User: What chemical problem does this site on a Ranunculaceae glutaredoxin pose for an antibody Fv?

Model: It mixes aromatic and aliphatic side chains with acids and lysines, largely on helices and loops. A binder has to cover the greasy parts while leaving the charges either paired or in water.

User: Here are the sequences.

Target: MLELYERRCPPGGKNSVIVYKTSGGNKKAIEDFNEIVFKFHLEQIEFTVRDIYEDLRFRNELAKVLGKKDVKAPVVSVKGRLIGGLDEVEKLSYEELAILFHGIPKKYKEESDD

Starting Fv: VH: QVQLVQSGAEVKKPGSSVKVSCKASGGTFAIDAISWVRQAPGQGLEWMGWIISEYDVTNYAQKFQGRVIITADESSNTAYMELNSLKSEDTAVYYCAKDSRRTLYDGGYYRYAFFDIWGQGTMVTVSS VL: DIVLTQTPLSLPVSLGDQASISCRSSQSMVDRNGNDNLHWYLQKPGQSPKLLIYKASNRASGVPDRFSGSGSGTDFTLKISRVEAEDLGVYFCSQLTRSGKWTFGAGTKLELK

The two are predicted to dock like this:
Amino acid sequence: MLELYERRCPPGGKNSVIVYKTSGGNKKAIEDFNEIVFKFHLEQIEFTVRDIYEDLRFRNELAKVLGKKDVKAPVVSVKGRLIGGLDEVEKLSYEELAILFHGIPKKYKEESDD
Amino acid sequence: QVQLVQSGAEVKKPGSSVKVSCKASGGTFAIDAISWVRQAPGQGLEWMGWIISEYDVTNYAQKFQGRVIITADESSNTAYMELNSLKSEDTAVYYCAKDSRRTLYDGGYYRYAFFDIWGQGTMVTVSS
Amino acid sequence: DIVLTQTPLSLPVSLGDQASISCRSSQSMVDRNGNDNLHWYLQKPGQSPKLLIYKASNRASGVPDRFSGSGSGTDFTLKISRVEAEDLGVYFCSQLTRSGKWTFGAGTKLELK
């Protein structure tokens, strides 16, 4: 399944989930990021947020990941693969999300035990 | 098991603000996602918003957008809900609540999204 | 936005009666995995709400088997086979939207005649 996504690995992205955001973005960009974070919260996976407005090095990094200078956030990268924004995340089934996040550390394994 | 303990009742005048706290206690629980739900006397439950504290990400019900501010202090395991420009219609019991969690294992536990832990509620009365 | 419509809003009963409470959603509650993501809560007088039924038909821990949930898609029902005094209170249905927003029905008050 990951083979279907373009391999464009950012620094530190090989074994991680990275979500690019823009705190200076329009309402839609902010809302899309919030929805992505909520969806990933339900999966309880560790992920890193990189704000392209607050740090131009992240903007330049994302431009390389996307292969273009006019970058838009949010963008999700999983284990070095470019997934895309909210629309691409929402097309994934729970099964596809589980495969995508395989091997990504969980936040609180112990709290889910009965 | 984790418990949510809220601050005490408050009486406020119209036009003022209230800030209600919700502290997670009873173990090593860290605040991750907290919702705020209110209930006017004799009325139903009304979701106000949530916070995911690690990322400082909030989502508010449209009705409260611009008047509600939800924050968290991870070091004290406490979430806060501030409601501004209070009106008599804001007289209600305010609850914090935590969503259910399940660990995702290879081969497939799935998450359920429902409120399994509720605070005791905080009565806020708005009157002249 | 999703609207949850509960009927009736008030349900007077005698102890021992069967009770039936409806929740109708403006949109289907079935997710991509085929689960009905509609939940029921009971709020007893003076208490916080407590989870009663999750995913339409699953009883939460400690919930007696006289409570049953049924339905799918847009129409859901909570039944109490024999009402006991401890069952009195307000019943709410709820769901979470795709955009991460919670909704509740207006509630059904189960009360003695």

How are the variants judged?

Model: Each is compared with the template, the best design so far. All structures and outcomes are computed, with no laboratory measurement behind them. HC and LC mark the binder's heavy and light chains, each numbered sequentially, and residues without a chain label are the target's.

User: Take HC E54D/R111Y with LC R32W/L96E. In the template, HC E54 forms a salt bridge with K107, HC R111 rests on E43, LC R32 hydrogen-bonds to the backbone of E90, K91 and L92, and LC L96 lies against F38. Which is predicted to bind more tightly, variant or template?

Model: The template, by a wide margin. The variant has no reliable pose, so its contacts cannot be read. Putting a charge beside F38 or losing the backbone hydrogen bonds could be costly, but no single replacement can be blamed.

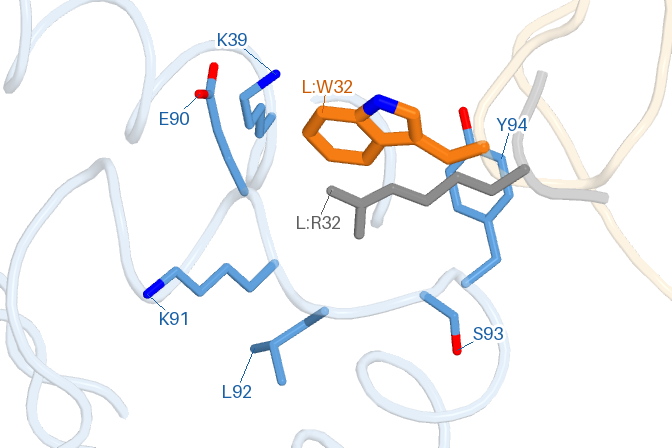
LC R32W, with the variant overlaid on the earlier pose, near K39 and E90 to Y94; old side chains are gray, new ones orange and target residues blue. In every panel, a dashed line is a polar contact in that particular model; the description keeps to bonds found in a majority of the models.

User: HC A30 only grazes Y108. Is predicted binding stronger or weaker with HC A30H?

Model: Neither; about equal. The histidine finds no steady partner, the pose moves, and HC R101 leaves Y108. This position seems peripheral.

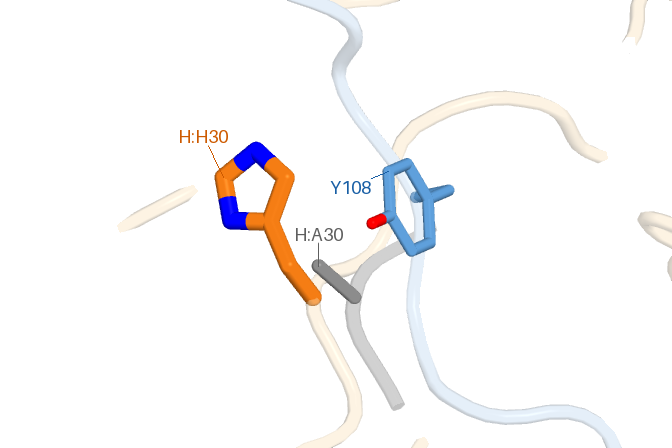
HC A30H and target Y108.

User: Besides its backbone hydrogen bonds, LC R32 leans on K91 and S93. Does LC R32K leave modelled binding intact?

Model: Yes, essentially untouched. In a shifted pose, lysine still bonds to the backbone of E90 and L92 and touches S93, though it loses K91. Either long, positive side chain can apparently serve these carbonyls.

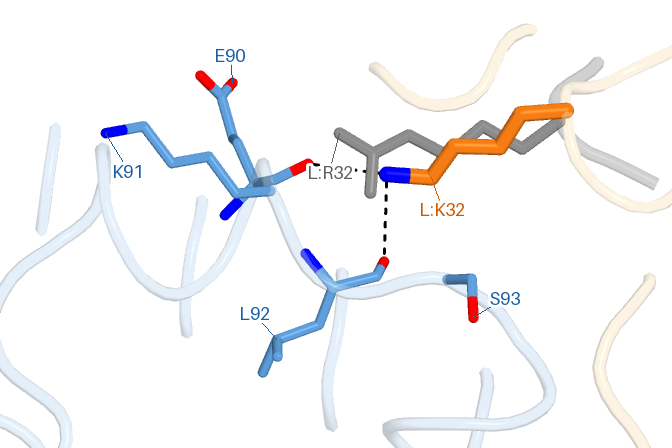
LC R32K with target E90, K91, L92 and S93.

User: LC N33 sits against Y94. Between LC N33V and the template, which is expected to bind more tightly?

Model: They look equivalent. Valine also meets Y94, while the pose adjusts and the backbone of HC Y110 gains a hydrogen bond to E43. The contact with the ring does not seem to need an amide.

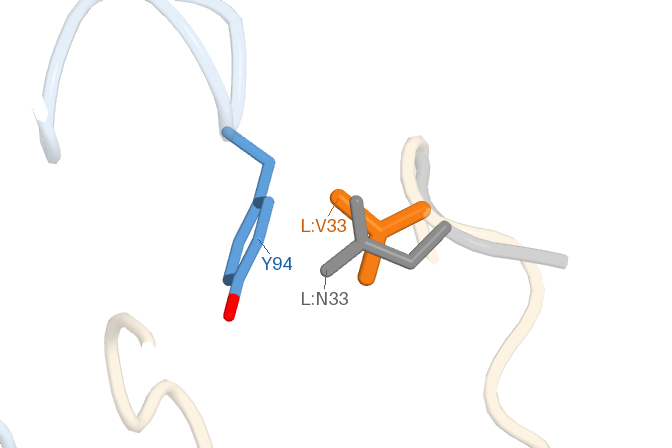
LC N33V and target Y94.

User: HC Y55 packs against V37, F47 and V49 and hydrogen-bonds to the F47 backbone. Stronger or weaker predicted binding for HC Y55I?

Model: Much weaker, and no dependable pose emerges. Isoleucine is hydrophobic but lacks tyrosine's reach, flat ring and hydroxyl. The patch probably needs some combination of these, though this variant cannot separate them.

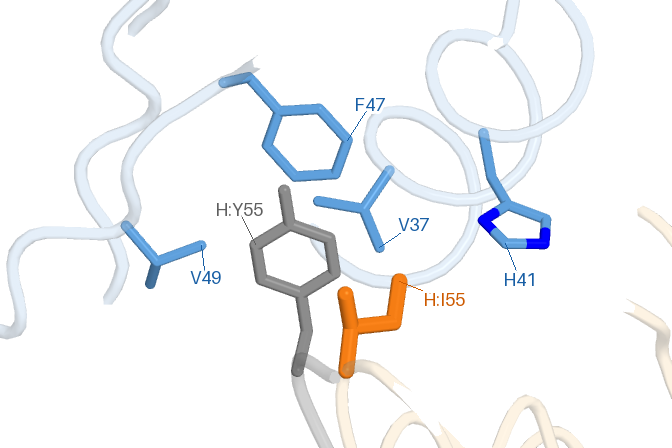
HC Y55I with target V37, H41, F47 and V49.

User: HC A33 contacts H41. Does predicted binding survive HC A33L?

Model: Yes, and it improves. The leucine reaches F38, and HC Y112 gains contact with Q44. A larger nonpolar side chain plausibly fills space beside the phenyl ring that alanine leaves open. This variant becomes the template.

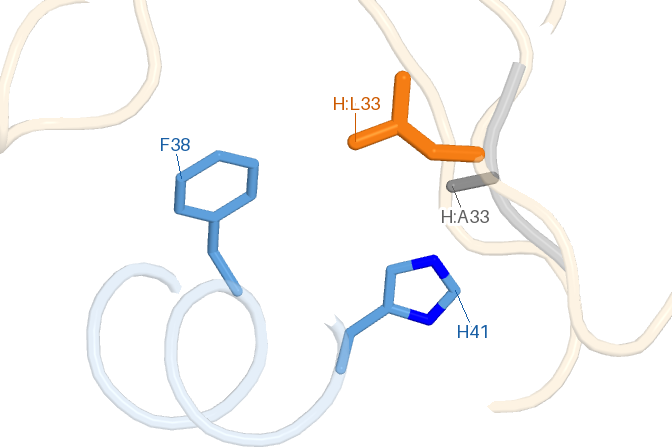
HC A33L with target F38 and H41.

User: In this template, HC Y109 lies on E43 and Y94. Which does the prediction favor, HC Y109I or the template?

Model: Neither. Isoleucine makes no lasting contact with the target, which suggests that the tyrosine's contacts contribute little.

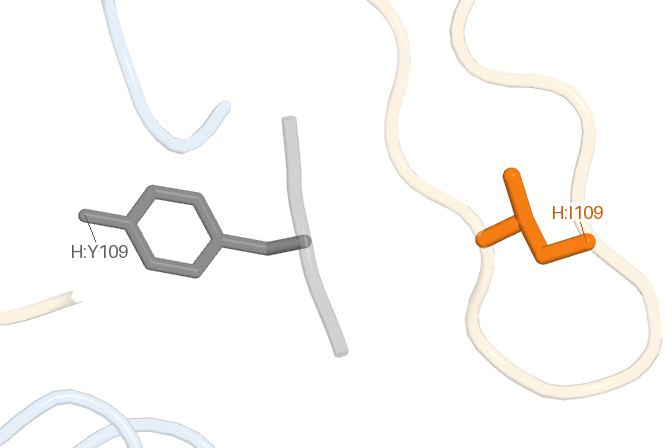
HC Y109I, with the old binder overlaid on the new pose and no target residue close enough to draw.

User: HC Y109T puts a small polar residue in place of that same ring on E43 and Y94. Is computed binding stronger or weaker?

Model: About equal. Threonine also holds no steady contact. As the pose shifts, HC I52 picks up V37 and HC Y112 lets go of Q44. Neither size nor polarity appears to matter much here.

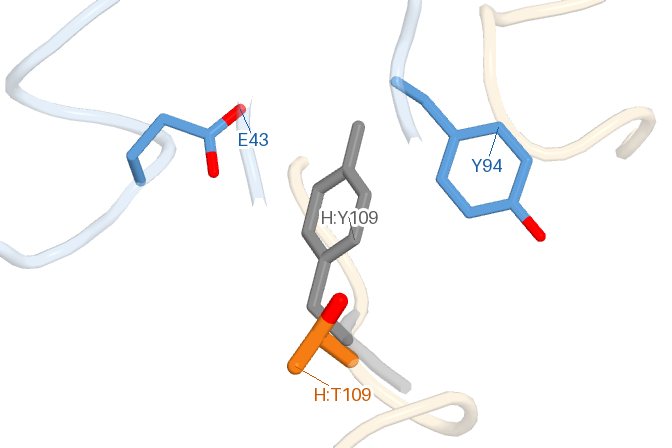
HC Y109T with target E43 and Y94.

User: HC V57 touches N34 and V37. Does HC V57A preserve predicted binding?

Model: It does, and it improves it. Alanine keeps both partners, while HC Y109 gains K106, LC R32 gains E43 and Y94, and HC Y112 loses Q44. A smaller side chain may let the helix settle more comfortably, but the local contacts do not explain the gain. The template now carries HC A33L/V57A.

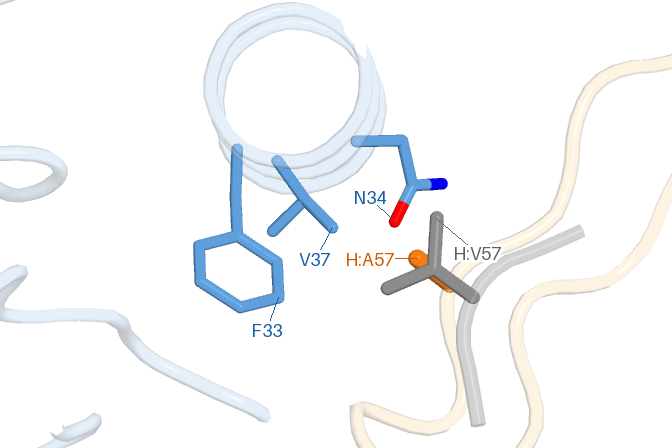
HC V57A with target F33, N34 and V37.

User: HC T103 has no steady partner in the current template. Comparing HC T103R with it, which is modelled as the tighter binder?

Model: They come out alike. Arginine just brushes Y108. HC Y109 trades E43 and K106 for Y108, and HC Y110 loses L42. The loop seems to exchange contacts without net benefit.

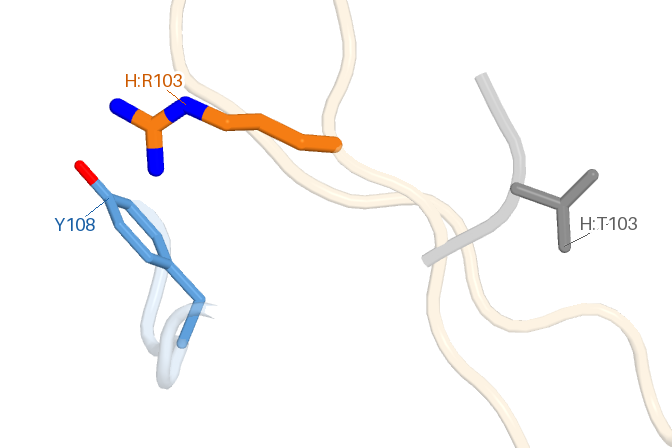
HC T103R and target Y108, with the old binder overlaid on the new pose.

User: HC Y109 rests on E43 and K106 in the template. On this background, is HC Y109I predicted to be stronger or weaker?

Model: Neither, once again. Isoleucine has no stable target contact, so the tyrosine looks dispensable with these partners too.

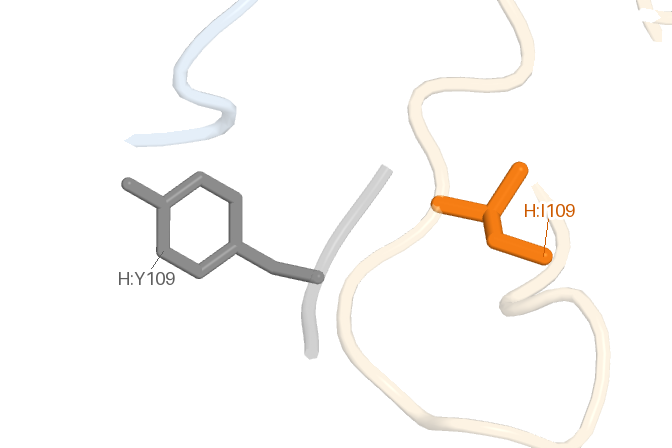
HC Y109I, with the old binder overlaid on the new pose and no target residue within drawing range.

User: Consider HC W50N/D99E/R102Y with LC R32L. HC W50 covers F38, HC D99 hydrogen-bonds to H41, and HC R102 skims Q44, K109 and E111. LC R32 now forms a salt bridge with E43 and touches Y94 and L97. Is modelled binding left intact?

Model: No, it is impaired. The pose shifts, and HC N50 still meets F38, joined by HC N59. HC E99 loses the H41 bond and only grazes L42, HC Y102 has no steady partner, and LC L32 lies on Y94 and A98 without a salt bridge. HC L33 also loses H41, which it touches in the template. Poorer coverage of F38 and H41 is a plausible cause, but the replacements are confounded.

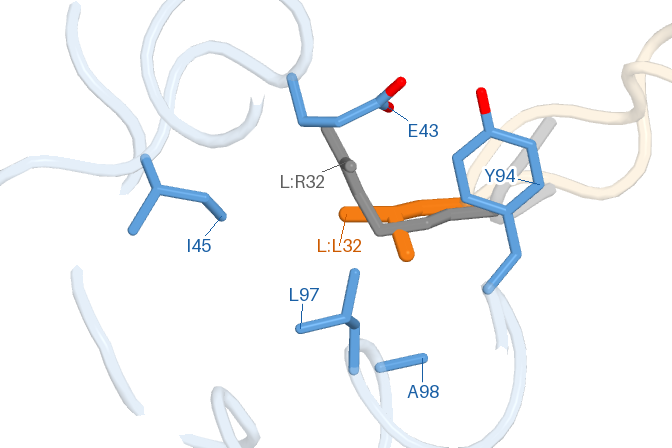
LC R32L with target E43, I45, Y94, L97 and A98, with the old binder overlaid on the new pose.

User: LC N33 currently hydrogen-bonds to Y94. Which should bind more tightly, LC N33K or the template?

Model: The prediction puts them level. Lysine packs against Y94 instead. Backbone hydrogen bonds appear from HC I31 to H41 and from HC R101 to E111, while contacts with K106, L42 and E43 drop away. As with valine, this position seems tolerant.

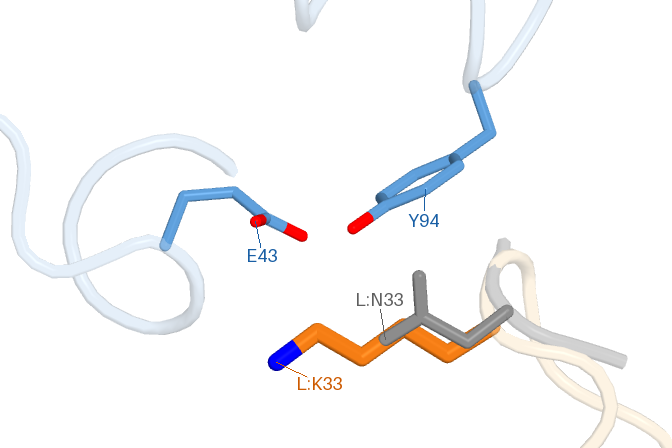
LC N33K with target E43 and Y94.

User: Now HC I31N/Y109I with LC R32K/N33K. HC I31 touches Y108, HC Y109 touches E43 and K106, LC R32 pairs with E43 beside Y94 and L97, and LC N33 bonds to Y94. Stronger or weaker in the prediction?

Model: Stronger, so this becomes the template. The backbone of HC N31 hydrogen-bonds to H41, LC K32 bonds to the backbone of E90 and L92, LC K33 barely reaches Y94, and HC I109 has no steady contact. HC Y112 takes over L42 from HC Y110.

Apart from HC I31N, each replacement is neutral when tried singly, though LC R32K is tested alone only on the starting design. The gain could come from HC I31N or from the combination. The H41 bond is not a sufficient explanation, since it also appears with isoleucine in the LC N33K variant.

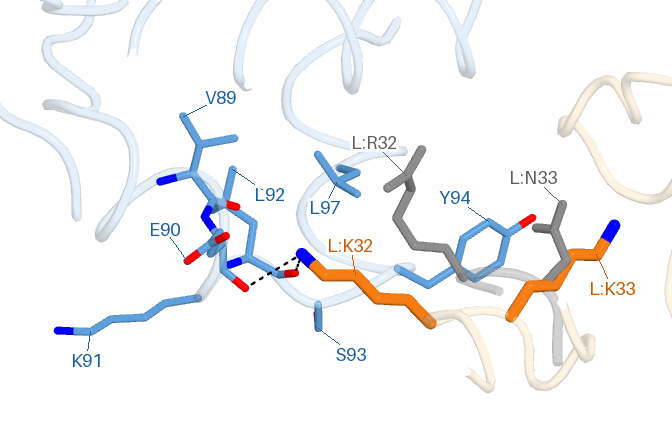
LC R32K/N33K with target V89 to Y94 and L97.

User: LC R98 hydrogen-bonds to K39 through its backbone. Does LC R98D leave predicted binding intact?

Model: Yes, with little change. Aspartate keeps that bond, and LC S99 gains contact with E35. The charge reversal is probably tolerated because the main chain makes the interaction.

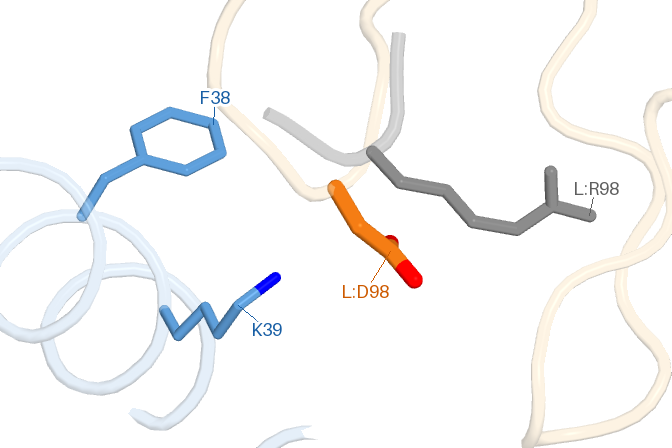
LC R98D with target F38 and K39.

User: Which design is best overall?

Model: The one carrying HC I31N/A33L/V57A/Y109I and LC R32K/N33K. It has a confidently modelled interface and is predicted to bind far better than the starting Fv.

Final Fv: VH: QVQLVQSGAEVKKPGSSVKVSCKASGGTFANDLISWVRQAPGQGLEWMGWIISEYDATNYAQKFQGRVIITADESSNTAYMELNSLKSEDTAVYYCAKDSRRTLYDGGIYRYAFFDIWGQGTMVTVSS VL: DIVLTQTPLSLPVSLGDQASISCRSSQSMVDKKGNDNLHWYLQKPGQSPKLLIYKASNRASGVPDRFSGSGSGTDFTLKISRVEAEDLGVYFCSQLTRSGKWTFGAGTKLELK

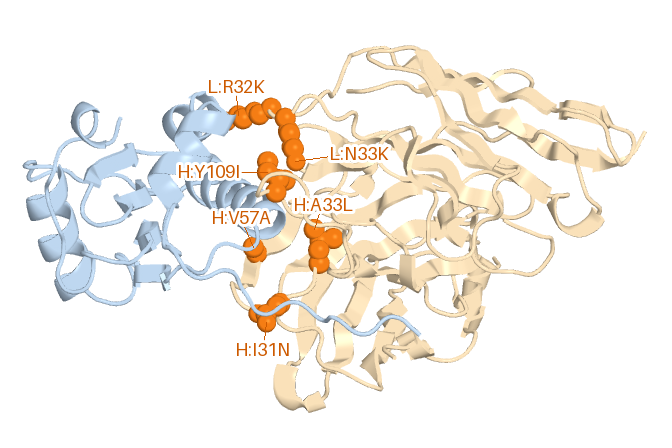
The final complex, with the target pale blue, the binder pale orange and side chains that differ from the start as orange spheres.

User: So what does this target want from a binder?

Model: The predictions favor close nonpolar coverage of the helix bearing V37, F38, H41 and L42. HC L33, HC W50, LC L96 and LC W102 surround F38, while HC I52, Y112 and F114 cover H41 and L42. The clearest single-replacement evidence supports tyrosine at HC 55 against V37, F47 and V49, leucine at HC 33, and a small alanine at HC 57.

The favored design also has polar partners: HC D99 for H41, HC E54 for K107, HC R102 for D113, and lysine at LC 32 for the E90 and L92 backbone, where arginine also serves. Main-chain bonds from HC N31, HC T58 and LC R98 hold H41, N34 and K39. HC 30, 103 and 109 and LC 33 and 98 tolerate the side chains tried.

Avoid trading the HC 55 tyrosine for a branched aliphatic residue. The predictions also caution against polar or charged residues around F38, disturbing the acids at HC 54 and 99, and hydrophobic residues at LC 32, although those warnings rest only on combined replacements.